# Mutating a minibinder against a Paenibacillus JAB domain protein

The target, a JAB domain-containing protein from Paenibacillus: MIYTSSHPQSQISIELDEQVLSAIYKHLTACHPLEGCGILLGECLDNSDIARRWRITEFKPAANRSPNPDRAFTLDPAVWVPCSLSPRLLGIVHNHPVSAPVPSLEDLKQLQSFGALIRIYMIVATEHKNPPNHSLYGVQSGEDLTYLLMKLQEH

The starting binder, 67 residues long: METREERLYREDAAMLDRRIDELEREIAAADGDDERERRERIARALRALLSQAEQFLAEEEARRRRQ

Folding the sequences together gives this model.
Amino acid sequence: MIYTSSHPQSQISIELDEQVLSAIYKHLTACHPLEGCGILLGECLDNSDIARRWRITEFKPAANRSPNPDRAFTLDPAVWVPCSLSPRLLGIVHNHPVSAPVPSLEDLKQLQSFGALIRIYMIVATEHKNPPNHSLYGVQSGEDLTYLLMKLQEH
Amino acid sequence: METREERLYREDAAMLDRRIDELEREIAAADGDDERERRERIARALRALLSQAEQFLAEEEARRRRQ
Repeated sequence: MIYTSSHPQSQISIELDEQVLSAIYKHLTACHPLEGCGILLGECLDNSDIARRWRITEFKPAANRSPNPDRAFTLDPAVWVPCSLSPRLLGIVHNHPVSAPVPSLEDLKQLQSFGALIRIYMIVATEHKNPPNHSLYGVQSGEDLTYLLMKLQEH
Repeated sequence: METREERLYREDAAMLDRRIDELEREIAAADGDDERERRERIARALRALLSQAEQFLAEEEARRRRQ
């Protein structure tokens, strides 16, 4: 699957292997009705000033360490710490058990803690399991070291 | 008596403390601004997780003392 930015001055392209998507769906539907999470790893295909292309080739599931797993997630540090140091780190994924795959205010607040480390933020809506739907977001830098999410268009 | 969840958070905090100490030493020894800044970003993200784990443990300790 391929996801792209609609902005003409900043072209972003994300490739997601179907086997990786299947693994993501399998893990997160098994976590439902709780939030699950994991880490997206892969490769940079092109990183010019005009075009940036990445391919997600690996999903690492992580236990949700949140004390409120029905409505929040915290990546298991035993998984997150080694991945945060890896040059293959691309992003993270979690599910919304009930709501659409759109970032909540709490998701955006949490993003501020790790947004500098990732390029991709993925949300899977797991209420409907055949198949679940999802959205991918690119992480954008805002003013004063803030981070924003821009929805990417699936092709 | 410590719960399983408290034990996991204590283990998380210990691992995070160790990794942050390693990053701080690497930051001090870094040969350039780009490498130092990258490690500083990682250290800040890990400190946020450490703070979260410590807050959970402190809240559980306080709850236990009220019982």

The target site combines helical residues (P77, A78, W80, V81, S84, L85, S113, F114, A116 and L117) with loop residues (R65, S66, P67, T74, D76, S86 and P87). Much of it is nonpolar, and the binder meets it with two helices. All structures and binding outcomes here are computed, not measured.

Each variant is built on, and compared with, the best design so far, called the template. Mutated residues always belong to the binder.

## L16→I and L49→Y

L16, in helix 1, grazes the target's P77 and V81, while L49, in helix 2, rests on W80. If L16→I and L49→Y are engineered into this binder, the target is predicted to find it a far looser partner. No reliable complex emerges. Either isoleucine's branching or tyrosine's bulk could be responsible.

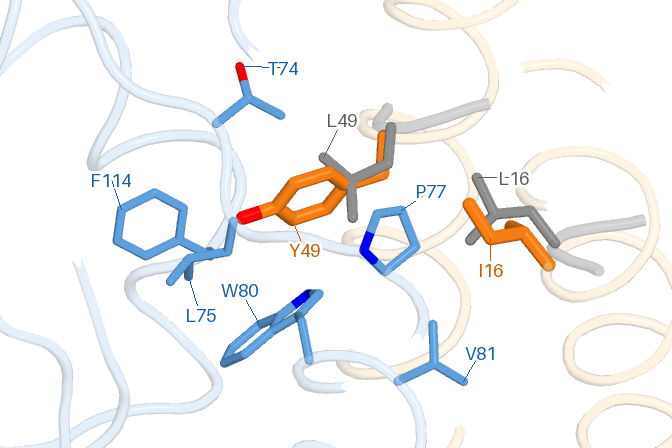
L49→Y and L16→I near target P77, W80 and V81, with old side chains gray, new ones orange and target residues blue. Only one of the repeated predictions is pictured each time, with dashes for its possible hydrogen bonds; the discussion ignores those that don't recur across predictions.

## L8→I and Y9→W

In helix 1, L8 brushes the target's R65, and Y9 hydrogen-bonds to that residue's backbone. The variant with L8→I and Y9→W, modelled in complex with the target, is seemingly a stronger binder, and it becomes the template. I8 still only brushes R65, but W9 lies against R65 and P77, and the binder's L49 trades W80 for P77. The broader ring may cover the loop better, although neither mutation is tested alone.

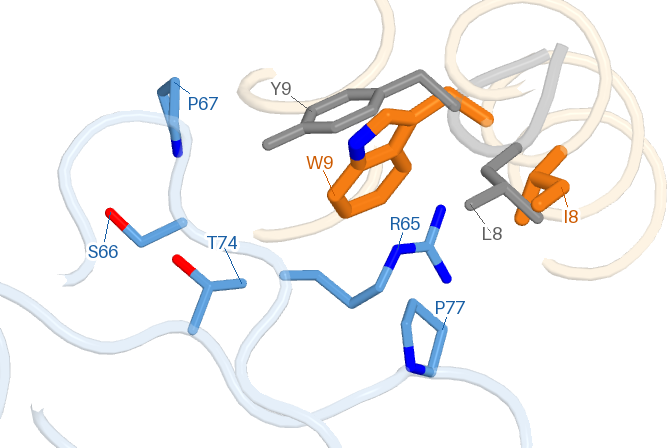
Y9→W and L8→I beside target R65, P67 and P77.

## D12→W

D12, in helix 1, forms a salt bridge with the target's R65 and touches P77, though it also lies near the like-charged D76. The D12→W variant is expected to bind far less tightly than the template. The binder repositions: W12 meets A78, V81 and P82, while W9 leaves R65. The salt bridge probably held a placement that nonpolar contacts cannot preserve.

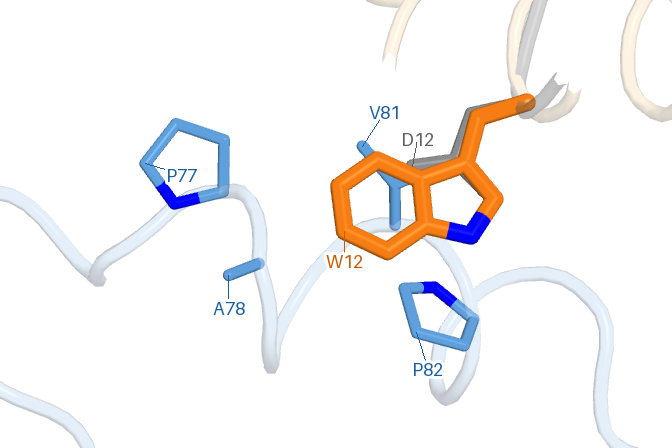
D12→W near target A78, V81 and P82, with the old binder overlaid on the new pose.

## A45→W

A45, in helix 2, sits against the target's F114 and L117. With A45→W engineered in, the target is predicted to find the binder a much looser partner. No convincing binding mode remains. Where a methyl group already reaches the target, an indole ring probably has no room.

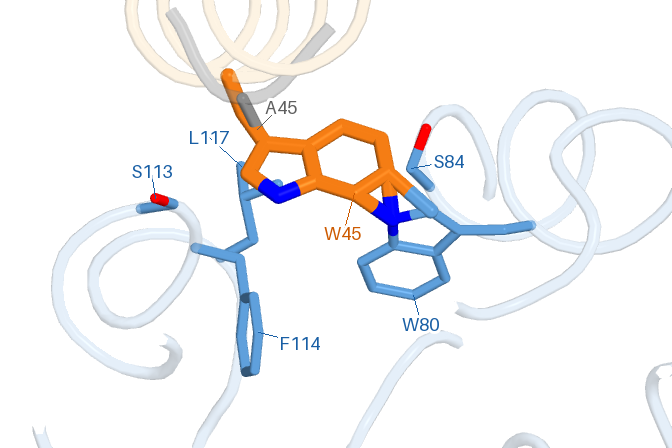
A45→W among target W80, F114 and L117.

## I8→L and M15→I

I8 lightly touches the target's R65, and M15, also in helix 1, covers P77 and V81. Modelled with I8→L and M15→I, the variant is seemingly a weaker binder. It settles differently, with L8 away from the target and I15 on L85. The binder's E5 takes over the salt bridge to R65 from D12. This rearrangement may explain the loss, but it cannot be assigned to either mutation.

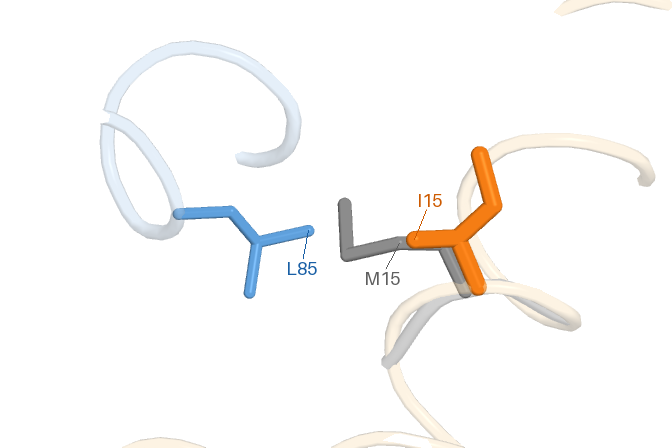
M15→I beside target L85, with the old binder overlaid on the new pose.

## W9→Y and L46→F

W9 lies against the target's R65 and P77, and L46, in helix 2, against V81. The variant with W9→Y and L46→F should, by prediction, bind less tightly than the template. Y9 regains its hydrogen bond to the R65 backbone, F46 touches V81 and S84, and the binder's L49 loses P77. Several other contacts form, so the contacts alone do not explain the decline.

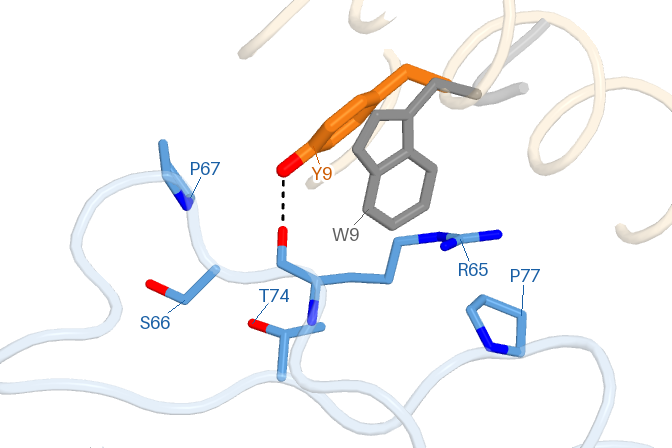
W9→Y beside target R65, P67 and P77.

## R41→W and L49→I

R41, in helix 2, touches the target's A116 and hydrogen-bonds to its backbone, while L49 contacts P77. If R41→W and L49→I are introduced, the target is expected to find the binder a far looser partner. W41 reaches A116, L117 and Y147 but lacks the hydrogen bond. The binder moves, placing I49 on T74 and taking W9 off P77. Either mutation could drive this displacement.

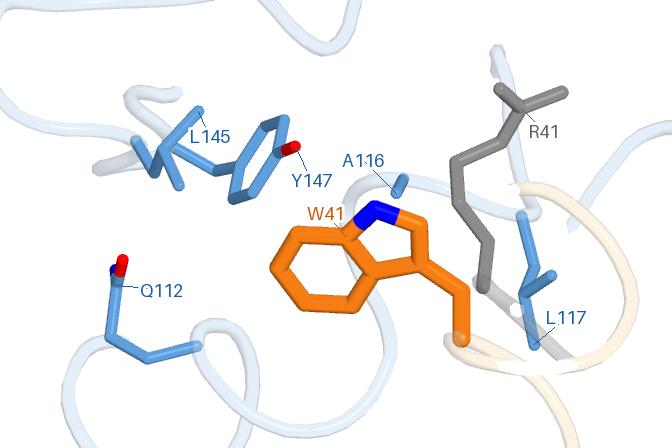
R41→W near target A116, L117 and Y147.

## L23→M and L46→P

L23, in helix 1, contacts the target's L85, and L46 contacts V81. Modelled with L23→M and L46→P, the variant is seemingly a much weaker binder. It has no dependable placement on the target. Proline lacks a backbone NH and could disrupt helix 2, though the methionine may also contribute.

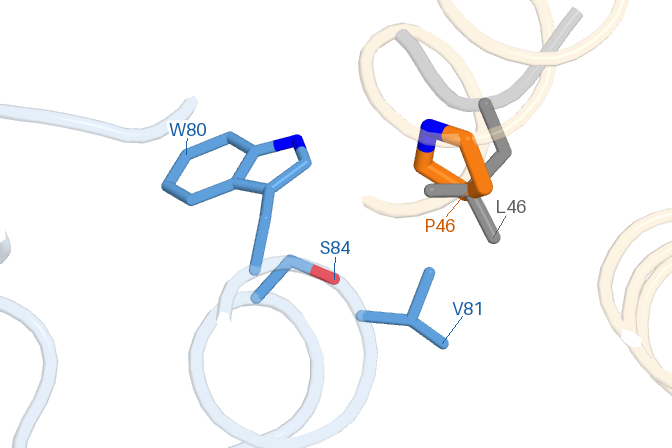
L46→P near target W80, V81 and S84, with the variant overlaid on the template's pose.

## L23→A

L23→A shortens the side chain that meets the target's L85. This variant is predicted to bind far less tightly than the template, and it yields no reliable complex. The single change suggests that leucine's bulk matters, either for covering L85 or for bracing the binder's helices.

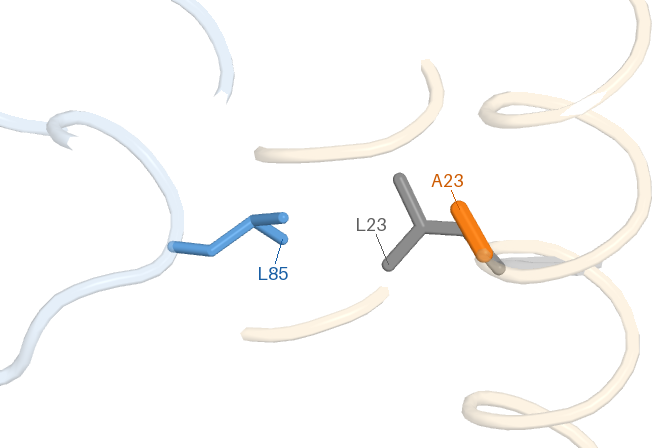
L23→A beside target L85, with the variant overlaid on the template's pose.

## R41→Y

R41→Y replaces the arginine that hydrogen-bonds to the backbone of the target's A116. With this mutation, the target is predicted to find the binder a much looser partner. No well-defined complex forms. Like tryptophan, tyrosine probably cannot reproduce the way a long, flexible arginine reaches that backbone.

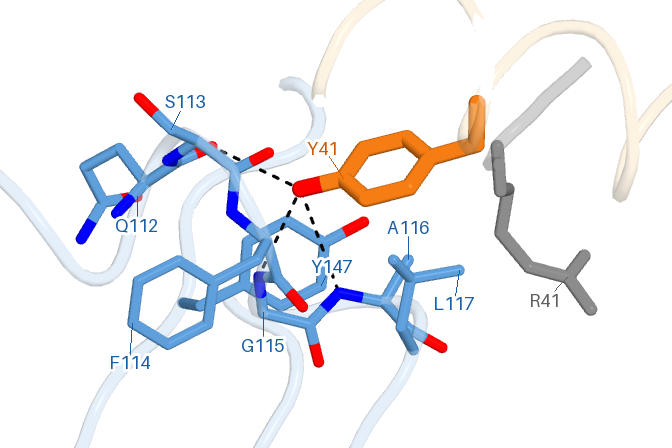
R41→Y near target A116, L117 and Y147.

## D12→F

D12→F removes the carboxylate paired with the target's R65 and lying near D76. The modelled variant is seemingly a weaker binder, though the drop is smaller than with tryptophan. The binder again relocates, with F12 on A78, V81 and P82 and W9 off R65. Both results suggest that the salt bridge is worth more than relief from the nearby like charge.

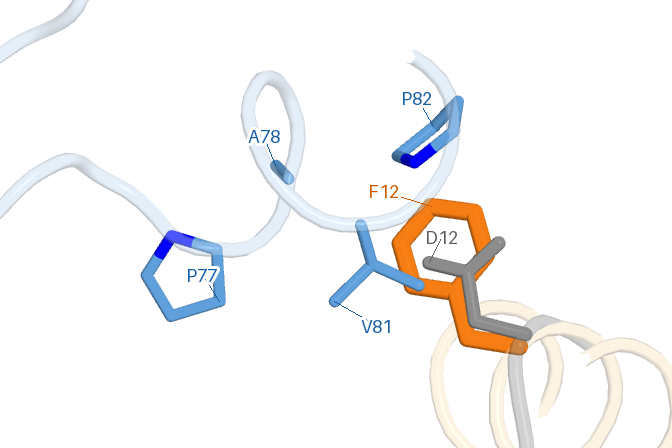
D12→F near target A78, V81 and P82, with the old binder overlaid on the new pose.

## R38→F and L49→A

R38, in helix 2, hydrogen-bonds to the backbone of the target's L85, and L49 touches P77. The variant with R38→F and L49→A is expected to bind far less tightly than the template. Its position on the target is uncertain. It gives up both a hydrogen-bond donor and nonpolar bulk, and either loss might suffice.

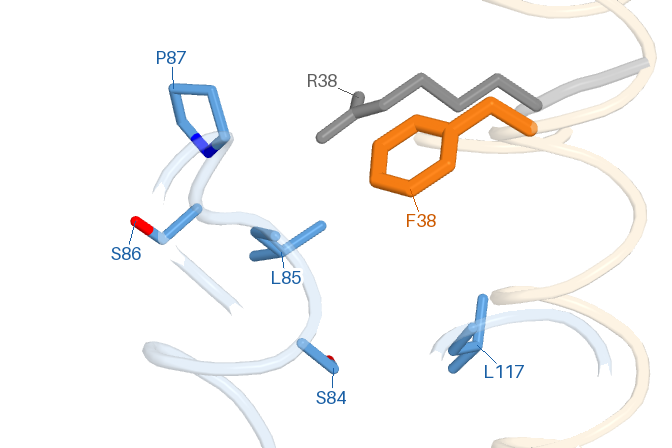
R38→F near target L85, S86 and P87, with the variant overlaid on the template's pose.

## F56→W

F56, in helix 2, touched the target's P67 in the starting design but has no consistent contact in the template. If F56→W is engineered in, the target is predicted to find the binder a far tighter partner, and this variant becomes the template. W56 spreads across R65, S66, P67 and T74. The binder's I8 now rests on R65, while W9 exchanges its packing for a contact with P67 and a hydrogen bond to the R65 backbone. The larger ring probably spans a gap that phenylalanine leaves open.

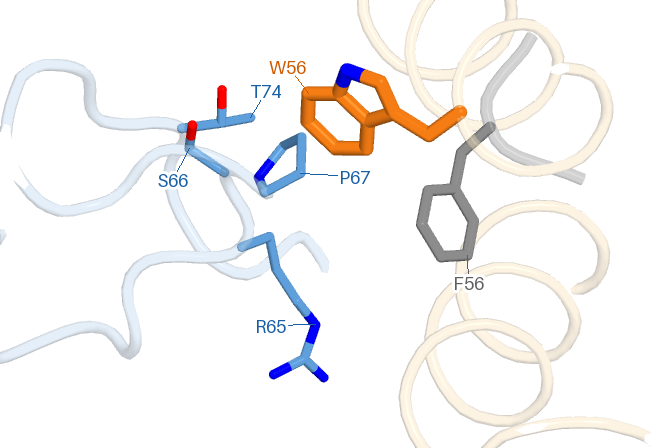
F56→W beside target R65, S66, P67 and T74.

## E5→Q and M15→I

E5, in helix 1, makes no lasting contact, while M15 covers the target's P77, A78 and V81. Modelled with E5→Q and M15→I, the variant is seemingly a stronger binder, and both mutations enter the template. Q5 stays clear of the target, and I15 keeps P77 and A78, so no added contact explains the gain. M15→I earlier accompanied a decline, which suggests that context matters. Here I8 and W56 are present, and E5, which then captured R65, is gone.

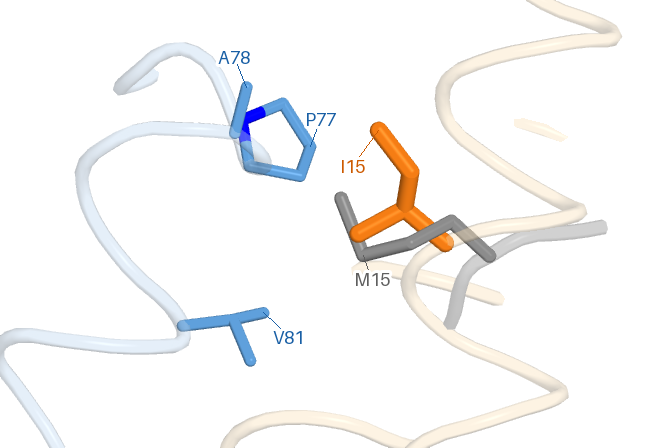
M15→I beside target P77, A78 and V81.

## I15→S and R38→K

I15 rests on the target's P77 and A78, and R38 hydrogen-bonds to the L85 backbone. The variant with I15→S and R38→K should, by prediction, bind much less tightly than the template. S15 loses touch with the target, K38 merely grazes L85, and the binder's A45 leaves L117. Serine seems too small and polar for its patch, and lysine keeps the charge without the hydrogen bond. Either could account for the loss.

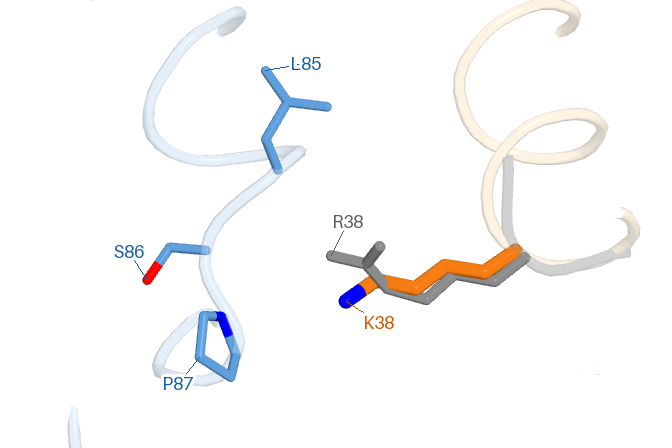
R38→K beside target L85, S86 and P87.

## L49→D

In this template, L49 lies against the target's W80. If L49→D is introduced, the target is expected to find the binder a far looser partner. D49 touches W80 and even hydrogen-bonds to it, but the binder is displaced, pulling I8 and W9 away from R65. One hydrogen bond probably cannot repay the cost of putting a charge against this nonpolar surface.

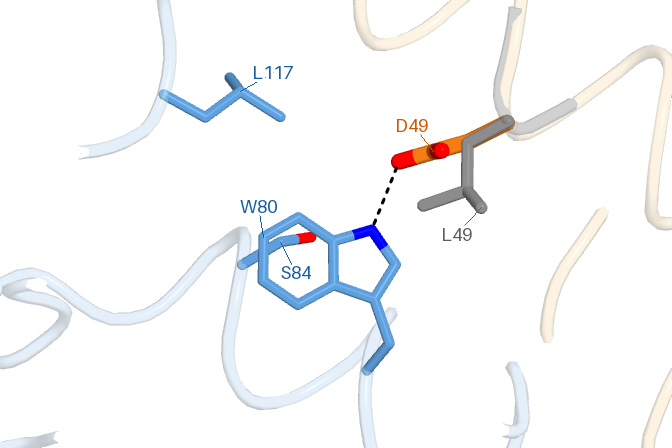
L49→D near target W80, S84 and L117, with the old binder overlaid on the new pose.

## D12→F and W56→H

D12 pairs with the target's R65 and touches P77, while W56 covers R65 through P67 and T74. Modelled with D12→F and W56→H, the variant is seemingly a much weaker binder. No credible complex results. D12→F was already unfavorable alone, and the smaller histidine may further loosen the hold on the loop.

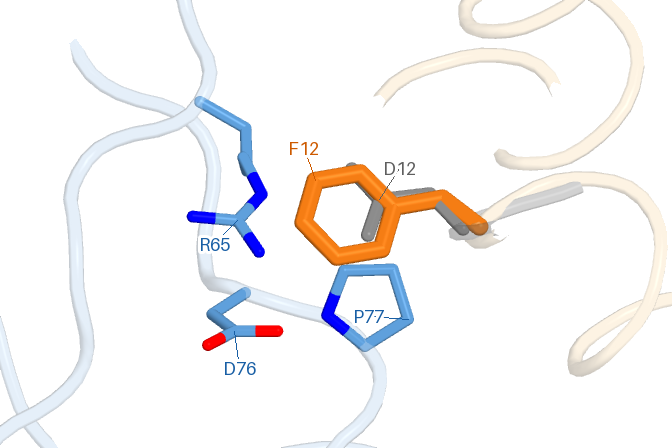
D12→F near target R65, D76 and P77, with the variant overlaid on the template's pose.

## A62→E

A62, late in helix 2, makes no regular contact with the target. The A62→E variant is predicted to bind about as well as the template, which is retained. E62 also stays clear of the target, so its charge presumably sits in solvent.

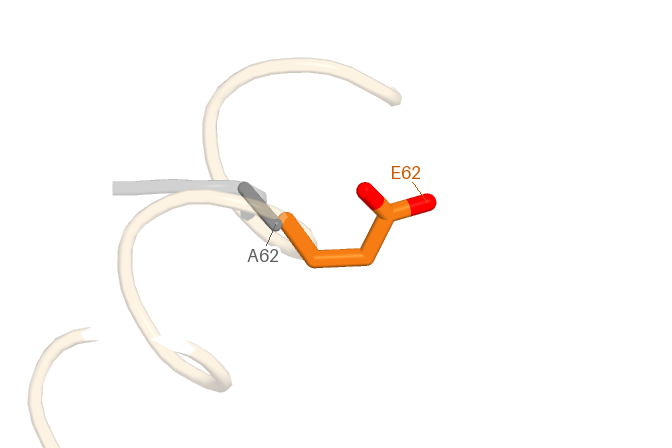
A62→E, with no target residue close enough to be drawn.

## The resulting design

The best design carries E5→Q, L8→I, Y9→W, M15→I and F56→W: METRQERIWREDAAILDRRIDELEREIAAADGDDERERRERIARALRALLSQAEQWLAEEEARRRRQ

Its interface is modelled with confidence, and its predicted binding is far better than that of the starting binder.

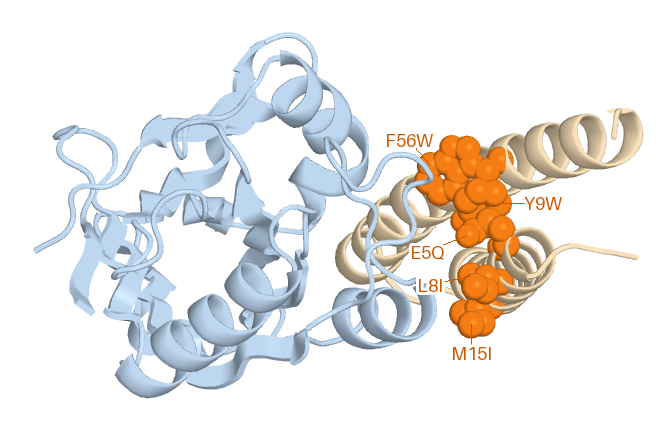
The final complex, with the target pale blue, the binder pale orange and the mutated side chains as orange spheres.

## What this target wants from a binder

At the target loop from R65 to P67, the predictions favor a large aromatic at binder position 56, where tryptophan gives the only gain traced to a single mutation. They also favor D12 as the salt-bridge partner of R65. I8 and W9 support this region, though their benefit is seen only as a pair.

Across the target's P77, A78, W80, V81 and L85, the favored design presents aliphatic side chains: I15, L16, I42, L46 and L49. L23 is worth keeping despite having no clear contact in the final model. Against F114 and L117, the small A45 is preferred to tryptophan. Arginine is favored at position 41, beside A116, and more tentatively at 38, where it bonds to the L85 backbone.

The predictions argue against aromatics at 12 and 41, bulk at 45, truncation at 23 and negative charge at 49. Proline within helix 2 and serine at 15 are also suspect, though each appears only alongside another mutation.